Researcher: The target is an ATP-cone domain-containing protein from Candidatus Staskawiczbacteria, possibly just one domain of it, and the binder is a nanobody.

Target sequence: MANFVVKKDGTKSTFDIEKMKAGIKAAATEAELSDGEADNIAEEVSNLVTTSIEDQEEVTSSDIREKILSELDISYPIVAESWRSHEESKG

Starting nanobody: QVQLVESGGGSVQAGGSLRLSCAASGRTSLTVALAWFRQAPGKERENVAVISVLKGKTYYAESVKGRFTISRDNAKNTVYLQMNSLKPEDTAVYYCAASRTRLRGDYRPEKFDYWGQGTQVTVSS

This is the structural model for those sequences.
């Protein structure tokens, strides 16, 4: 299981699945999906990403982002678009 | 997957108007953009207009700017093409199309994953 996330500024934090779920849920909500749909997507995608990194001691936040978007692009492209659009609005 | 069905085609005299509809069904959450294409006999299929699902941003081919309007009704999963000031050169089969991926200004037919069967528009002088 992944133990640490290395952020863009070089700091480390413990991997937090609930923070990841919250981010996915926010993107789904912004894409106007229902609360139930957003919860289901967040649970499904976070479990897939967690499984994909479980044997890595450290992962970068960029790696986690790419894995989330890879899963969303396959099954929930509108949520992936919402996620990318949100990132672009922040510059 | 996603099914697209066009309607609203027909014959009209030059200067007239038509409104095309495209009903989307199935897993419509798979799509991030919808578009209208057209193909005249002996010519390649060309993009006419695009609309993004999330923000409703639109693109139009130069040949139709100011005359055609693409729009979407989220509640009905339907996209429309309002065609005004029609010209004989607008005569074509019109296709509805949808993309799973962000287009980034690339509106070639190869970028679209789902297609309708088309509806004929004929503009007579």
């Amino acid at each position: 299981m992944a133990n640490f996330v290395v952020k863009k500024d070089g700091t480390k934090s413990t991997f937090d699945i609930e923070k990841m779920k919250a981010g996915i849920k926010a993107a789904a909500t912004e894409a106007e999906l229902s609360d139930g749909e957003a919860d289901n997507i967040a649970e499904e995608v976070s479990n897939l990403v967690t499984t994909s990194i479980e044997d890595q001691e450290e992962v970068t936040s960029s790696d986690i982002r790419e894995k989330i978007l890879s899963e969303l692009d396959i099954s929930y492209p509108i949520v992936a678009e919402s996620w990318r659009s949100h990132e672009e609005s922040k510059g | 997957q996603v099914q697209l069905v066009e309607s609203g085609g027909g014959s009209v005299q030059a200067g007239g108007s038509l409104r095309l509809s495209c009903a989307a069904s199935g897993r419509t959450s798979l799509t991030v953009a919808l578009a209208w294409f057209r193909q005249a006999p002996g010519k390649e299929r060309e993009n006419v207009a695009v609309i993004s699902v999330l923000k409703g941003k639109t693109y139009y081919a130069e040949s139709v700017k100011g005359r055609f309007t693409i729009s979407r009704d989220n509640a009905k999963n339907t996209v429309y093409l309002q065609m005004n000031s029609l010209k004989p050169e607008d005569t074509a089969v019109y296709y509805c199309a949808a993309s799973r991926t962000r287009l980034r200004g690339d509106y070639r037919p190869e970028k679209f994953d789902y297609w309708g069967q088309g509806t004929q528009v004929t503009v007579s002088s």

Where is the site?

Modeller: It is mostly helical, covering target Glu30, Ala31, Glu37 and much of the stretch from Asp73 to Glu88, with Tyr76 in a loop. Numbering is sequential along each chain, not by an antibody scheme. Every structure and every gain, loss or tie here is computed, not measured. Each trial mutates the reference, the best design so far.

Researcher: Where does Thr31Tyr, in the binder's CDR1, land relative to the starting design?

Modeller: Far above it in the predictions, so it becomes the reference. Threonine and tyrosine alike only graze target Ile78, so direct contact doesn't explain the gain. Neighbouring binder Val32 now reaches target Glu81, which may mean the loop sits differently.

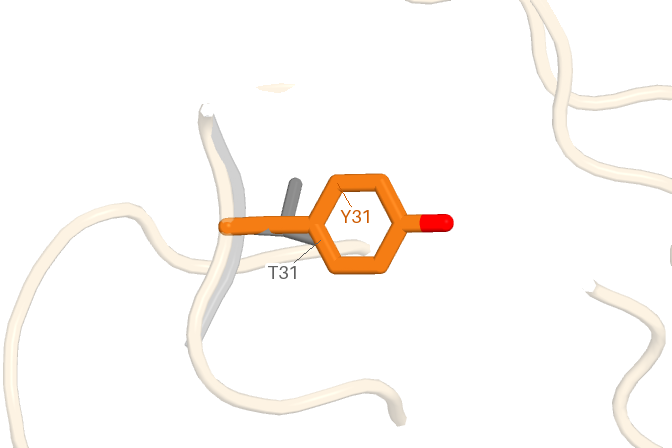
Thr31Tyr, with no target residue near enough to draw; close-ups show old side chains in gray, new ones in orange and target residues in blue. Each close-up shows one of several predicted models, with close polar atoms joined by dashes; the text follows the consensus of the predictions, so the two can differ.

Researcher: What is the expected affinity change for Arg102Lys, in CDR3?

Modeller: A large predicted decrease. Arginine forms salt bridges with target Glu81 and Glu88, whereas lysine just brushes Glu81. The charge is unchanged, so arginine's longer reach and broad guanidinium group probably matter for spanning these glutamates.

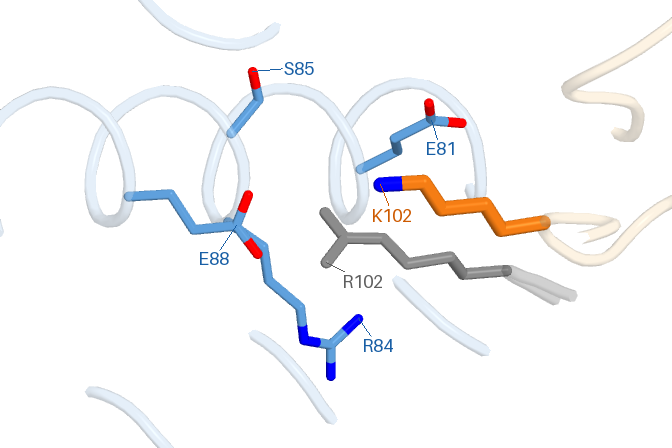
Arg102Lys beside target Glu81, Arg84, Ser85 and Glu88.

Researcher: Should Arg100Phe, also in CDR3, go into affinity maturation?

Modeller: No, it is predicted to undermine binding badly. Arginine hydrogen-bonds to the backbone of target Asp73 and Ile74 and rests against Pro77. Phenylalanine's ring cannot donate such bonds, though the variant's placement is too uncertain to describe its contacts.

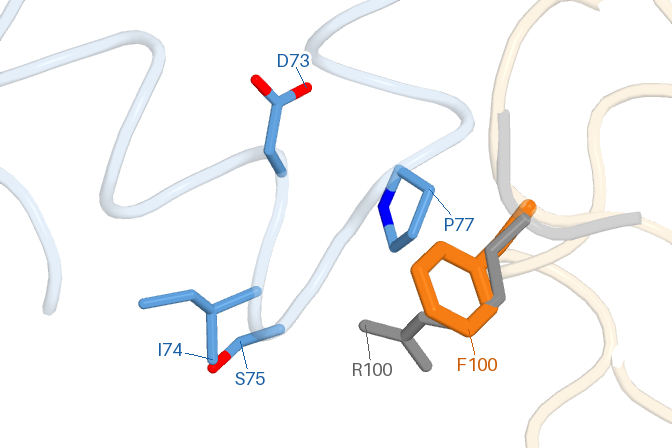
Arg100Phe laid onto the earlier design's pose, with target Asp73, Ile74, Ser75 and Pro77.

Researcher: Does binding survive Ser52Phe, in CDR2?

Modeller: Yes, essentially intact in the model, and the reference keeps serine. Neither side chain makes lasting contact with the target. Binder Arg102 gains packing against target Glu81 and Arg84, without evident benefit.

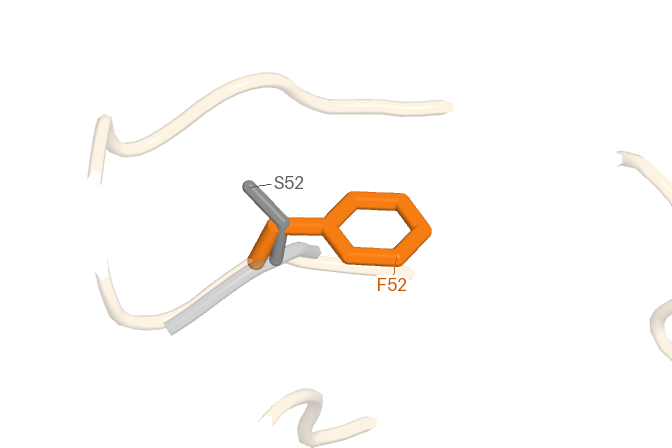
Ser52Phe, with no target residue near enough to draw.

Researcher: Where does Tyr31Lys land relative to the reference?

Modeller: Far below it, by prediction. Lysine skims target Ile78 just as tyrosine does, so the contacts offer no explanation. Perhaps the aromatic ring supports the binder's own loop in a way a flexible, charged chain cannot.

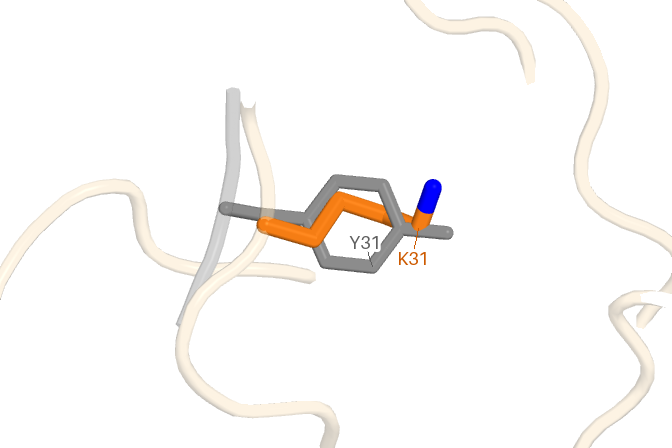
Tyr31Lys, with no target residue close enough to show.

Researcher: What affinity change is expected for Val32Ile, in CDR1?

Modeller: A predicted increase, and this becomes the reference. Both residues lie against target Pro77, Ile78 and Glu81, and binder Arg102 gains packing with Glu81. Isoleucine keeps valine's branch near the backbone and adds a carbon, plausibly filling this largely nonpolar patch better.

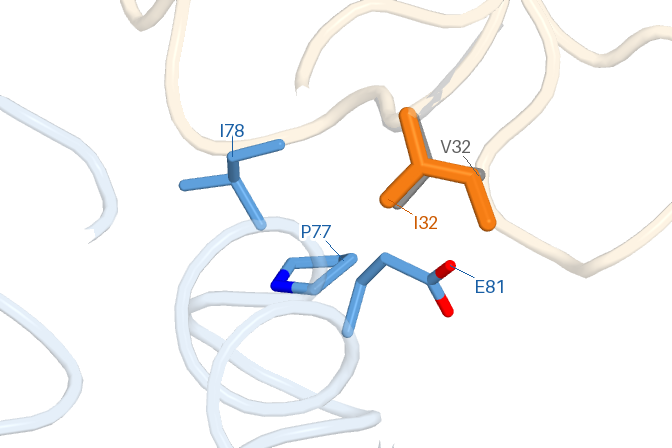
Val32Ile against target Pro77, Ile78 and Glu81.

Researcher: Does Tyr31Pro belong in the maturation round?

Modeller: No, modelled binding falls sharply. Position 31 still hardly meets target Ile78, but its neighbours rearrange. Binder Ser29 loses its backbone hydrogen bond with Ile78 and takes over from binder Arg27 in bonding to the target's Ser75 backbone. Binder Leu30 gains contact with Ile78 while Ile32 loses it. Proline's constrained backbone probably reshapes CDR1.

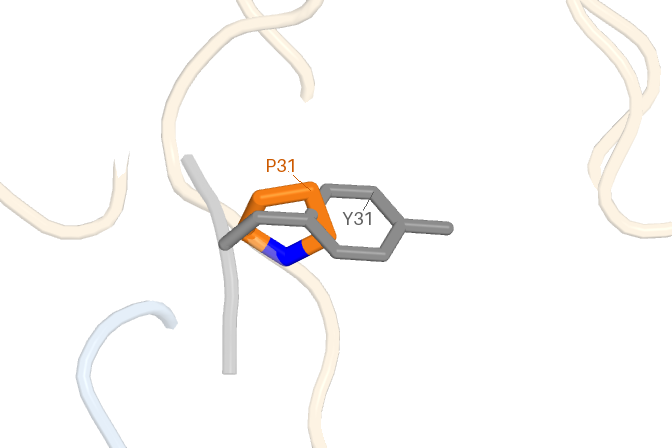
Tyr31Pro, with no target residue within drawing range.

Researcher: With Ile32 now in place, does binding survive Arg102Lys?

Modeller: No, it is predicted to weaken greatly. Arginine bridges target Glu81 and Glu88 and leans on Glu81 and Arg84. Lysine holds only the Glu88 salt bridge, and binder Arg100 loses its packing with target Pro77. Again, positive charge alone seems insufficient.

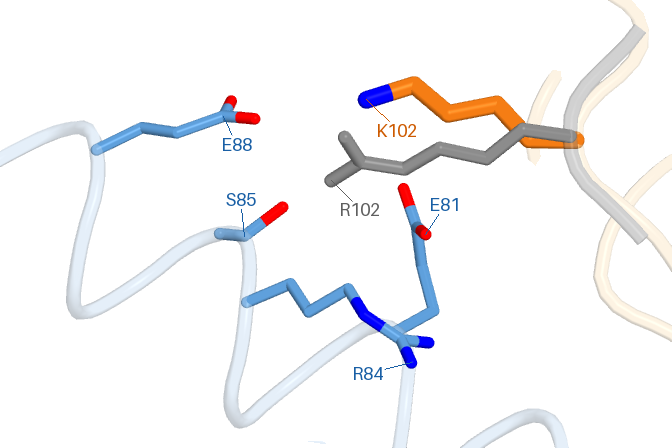
Arg102Lys in the Ile32 design, beside target Glu81, Arg84, Ser85 and Glu88.

Researcher: Where does Ser29Trp, in CDR1, stand against the reference?

Modeller: Above it in the predictions, so it is carried forward. Tryptophan keeps serine's backbone-to-backbone hydrogen bond with target Ile78, adds packing against Tyr76 and hydrogen-bonds to the Ser75 backbone, which binder Arg27 releases. The large ring probably helps by covering surface that serine cannot reach.

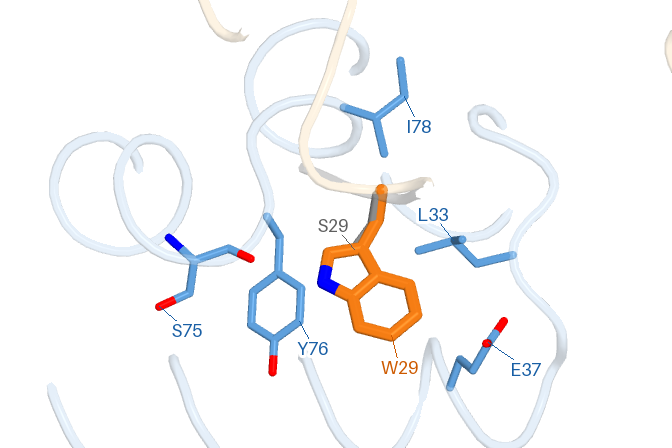
Ser29Trp among target Leu33, Glu37, Ser75, Tyr76 and Ile78.

Researcher: What is the expected affinity change for Ile32Leu?

Modeller: A steep predicted drop. Leucine touches the same target residues, Pro77, Ile78 and Glu81, but binder Arg100 loses contact with Pro77. These side chains are isomers, so shape is the likely cause: leucine branches farther from the backbone and may fit less well.

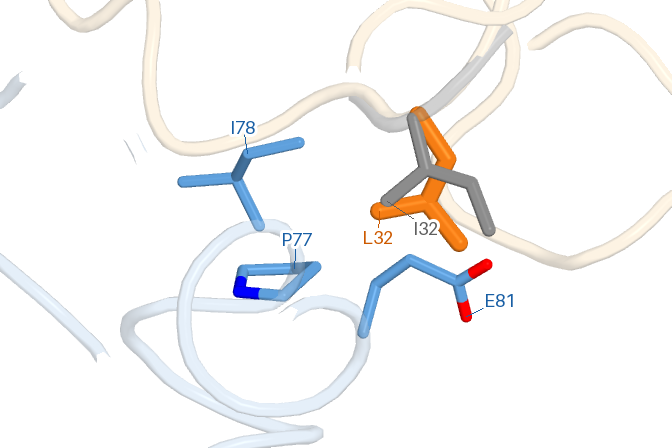
Ile32Leu against target Pro77, Ile78 and Glu81.

Researcher: Should Arg102Trp go into affinity maturation?

Modeller: No, it appears very damaging to predicted binding. The salt bridges to target Glu81 and Glu88 vanish, and the uncharged ring finds no stable partner. Binder Arg100 also loses its bond to the target's Asp73 backbone. Binder Trp29 picks up target Leu33 and Glu37, which apparently cannot compensate.

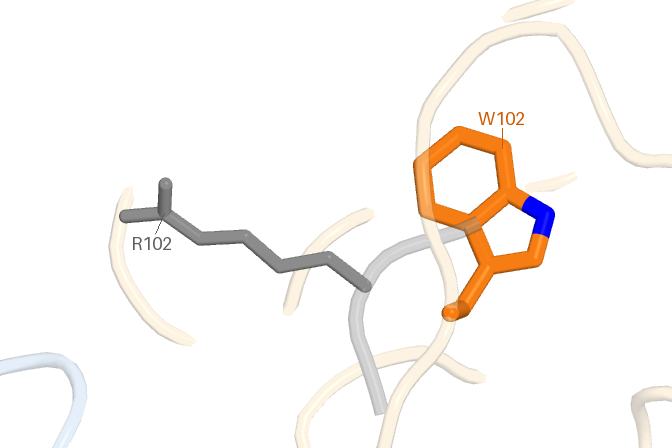
Arg102Trp, with the old binder laid onto the new pose and no target residue near enough to draw.

Researcher: Does binding survive Leu54Ala, in CDR2?

Modeller: No, it is computed to be far weaker. Leucine nestles among target Ala31, Ile78, Glu81 and Ser82, while alanine only just reaches Glu81. A methyl group presumably leaves that space unfilled.

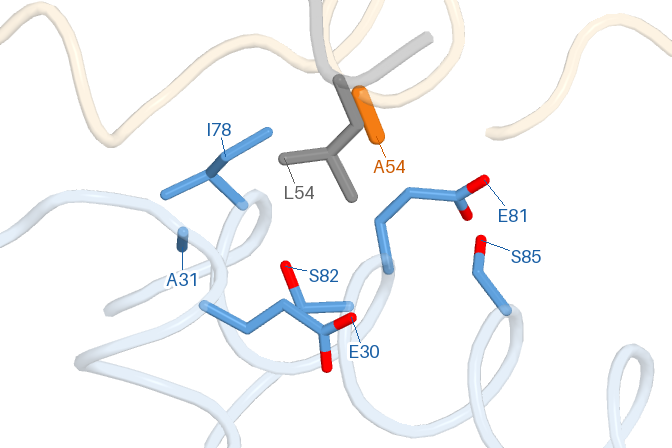
Leu54Ala near target Glu30, Ala31, Ile78, Glu81, Ser82 and Ser85.

Researcher: Where does Ile32Arg land relative to the reference?

Modeller: Far below it, as modelled. Isoleucine sits against target Pro77, Ile78 and Glu81, while the arginine variant cannot be placed reliably. A long, charged chain probably suits this close-fitting patch poorly, even with a glutamate nearby.

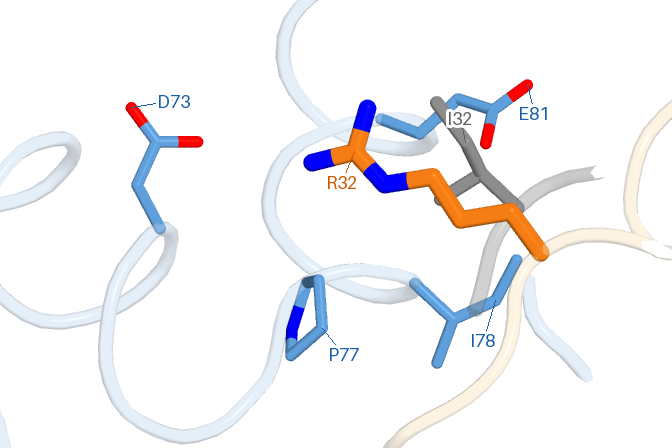
Ile32Arg near target Asp73, Pro77, Ile78 and Glu81.

Researcher: What affinity change do you expect for Trp29Tyr?

Modeller: None to speak of in the predictions, so tryptophan stays. Tyrosine retains the packing with target Tyr76 and the backbone bond with Ile78, but drops the hydrogen bond to Ser75. That bond therefore looks dispensable.

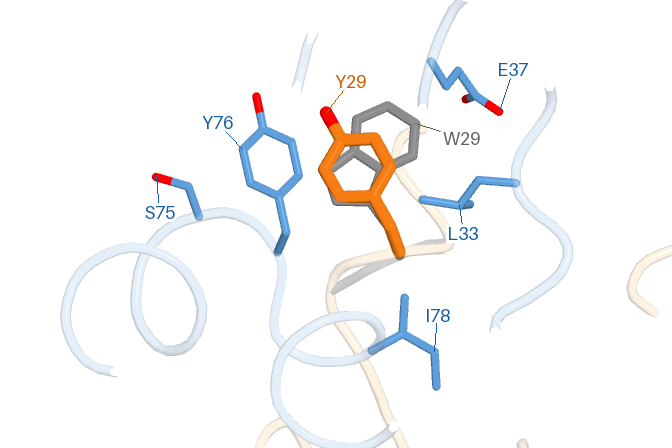
Trp29Tyr among target Leu33, Glu37, Ser75, Tyr76 and Ile78.

Researcher: Does Trp29Leu belong in the maturation round?

Modeller: No, it is predicted to reduce binding. Leucine settles against target Leu33 and Ile78, giving up the Tyr76 contact and the hydrogen bonds to Ser75 and Ile78. Binder Arg100 also loses contact with target Pro77. Taken with serine and tyrosine, this suggests the position benefits from an aromatic ring specifically.

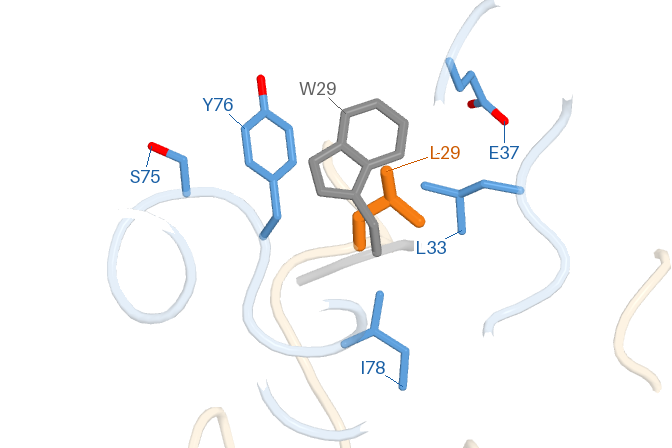
Trp29Leu among target Leu33, Glu37, Ser75, Tyr76 and Ile78.

Researcher: Does binding survive Leu54Ile?

Modeller: Yes, it is predicted to stay about the same, and the reference keeps leucine. Isoleucine meets the same target residues, Ala31, Ile78, Glu81 and Ser82, so nonpolar bulk seems to matter more here than branching. Binder Arg100 loses its packing with target Pro77 without clear cost, so that loss alone is unlikely to explain the earlier declines.

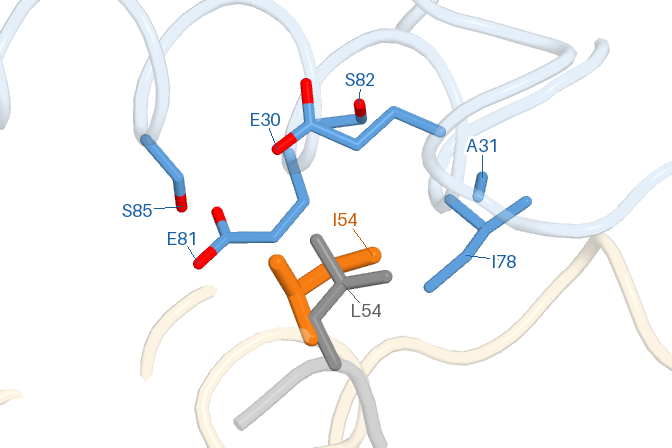
Leu54Ile near target Glu30, Ala31, Ile78, Glu81, Ser82 and Ser85.

Researcher: Which design comes out best overall?

Modeller: The one carrying Thr31Tyr, Val32Ile and Ser29Trp. It is predicted to bind far better than the start, and its interface is modelled with confidence.

Final sequence: QVQLVESGGGSVQAGGSLRLSCAASGRTWLYIALAWFRQAPGKERENVAVISVLKGKTYYAESVKGRFTISRDNAKNTVYLQMNSLKPEDTAVYYCAASRTRLRGDYRPEKFDYWGQGTQVTVSS

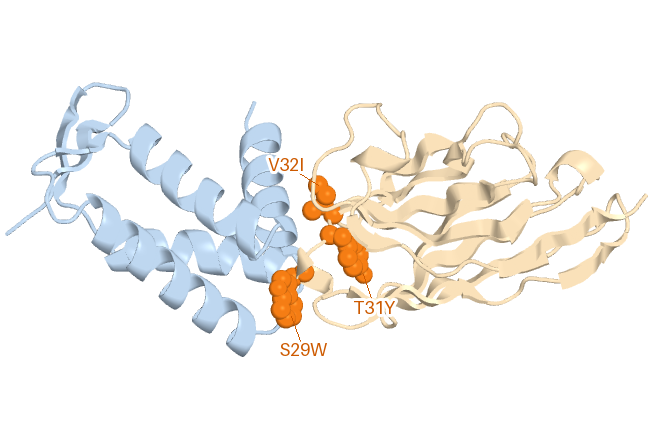
The final complex, with the target in pale blue, the binder in pale orange and side chains that differ from the start as orange spheres.

Researcher: So what does this target want from a binder?

Modeller: The predictions favor close nonpolar packing around target Pro77 and Ile78, supported by arginines. In CDR1, that means tryptophan or tyrosine at 29 against target Tyr76, isoleucine at 32, and tyrosine at 31, whose benefit seems indirect. In CDR2, position 54 needs the bulk of leucine or isoleucine, while 52 accepts serine or phenylalanine. Binder Leu30 and Val53 also touch the nonpolar patch but are untested. In CDR3, the predictions favor Arg100 for the target backbone at Asp73 and Ile74, and Arg102 for Glu81 and Glu88.

They argue against leucine at 29, lysine or proline at 31, leucine or arginine at 32, alanine at 54, phenylalanine at 100, and lysine or tryptophan at 102.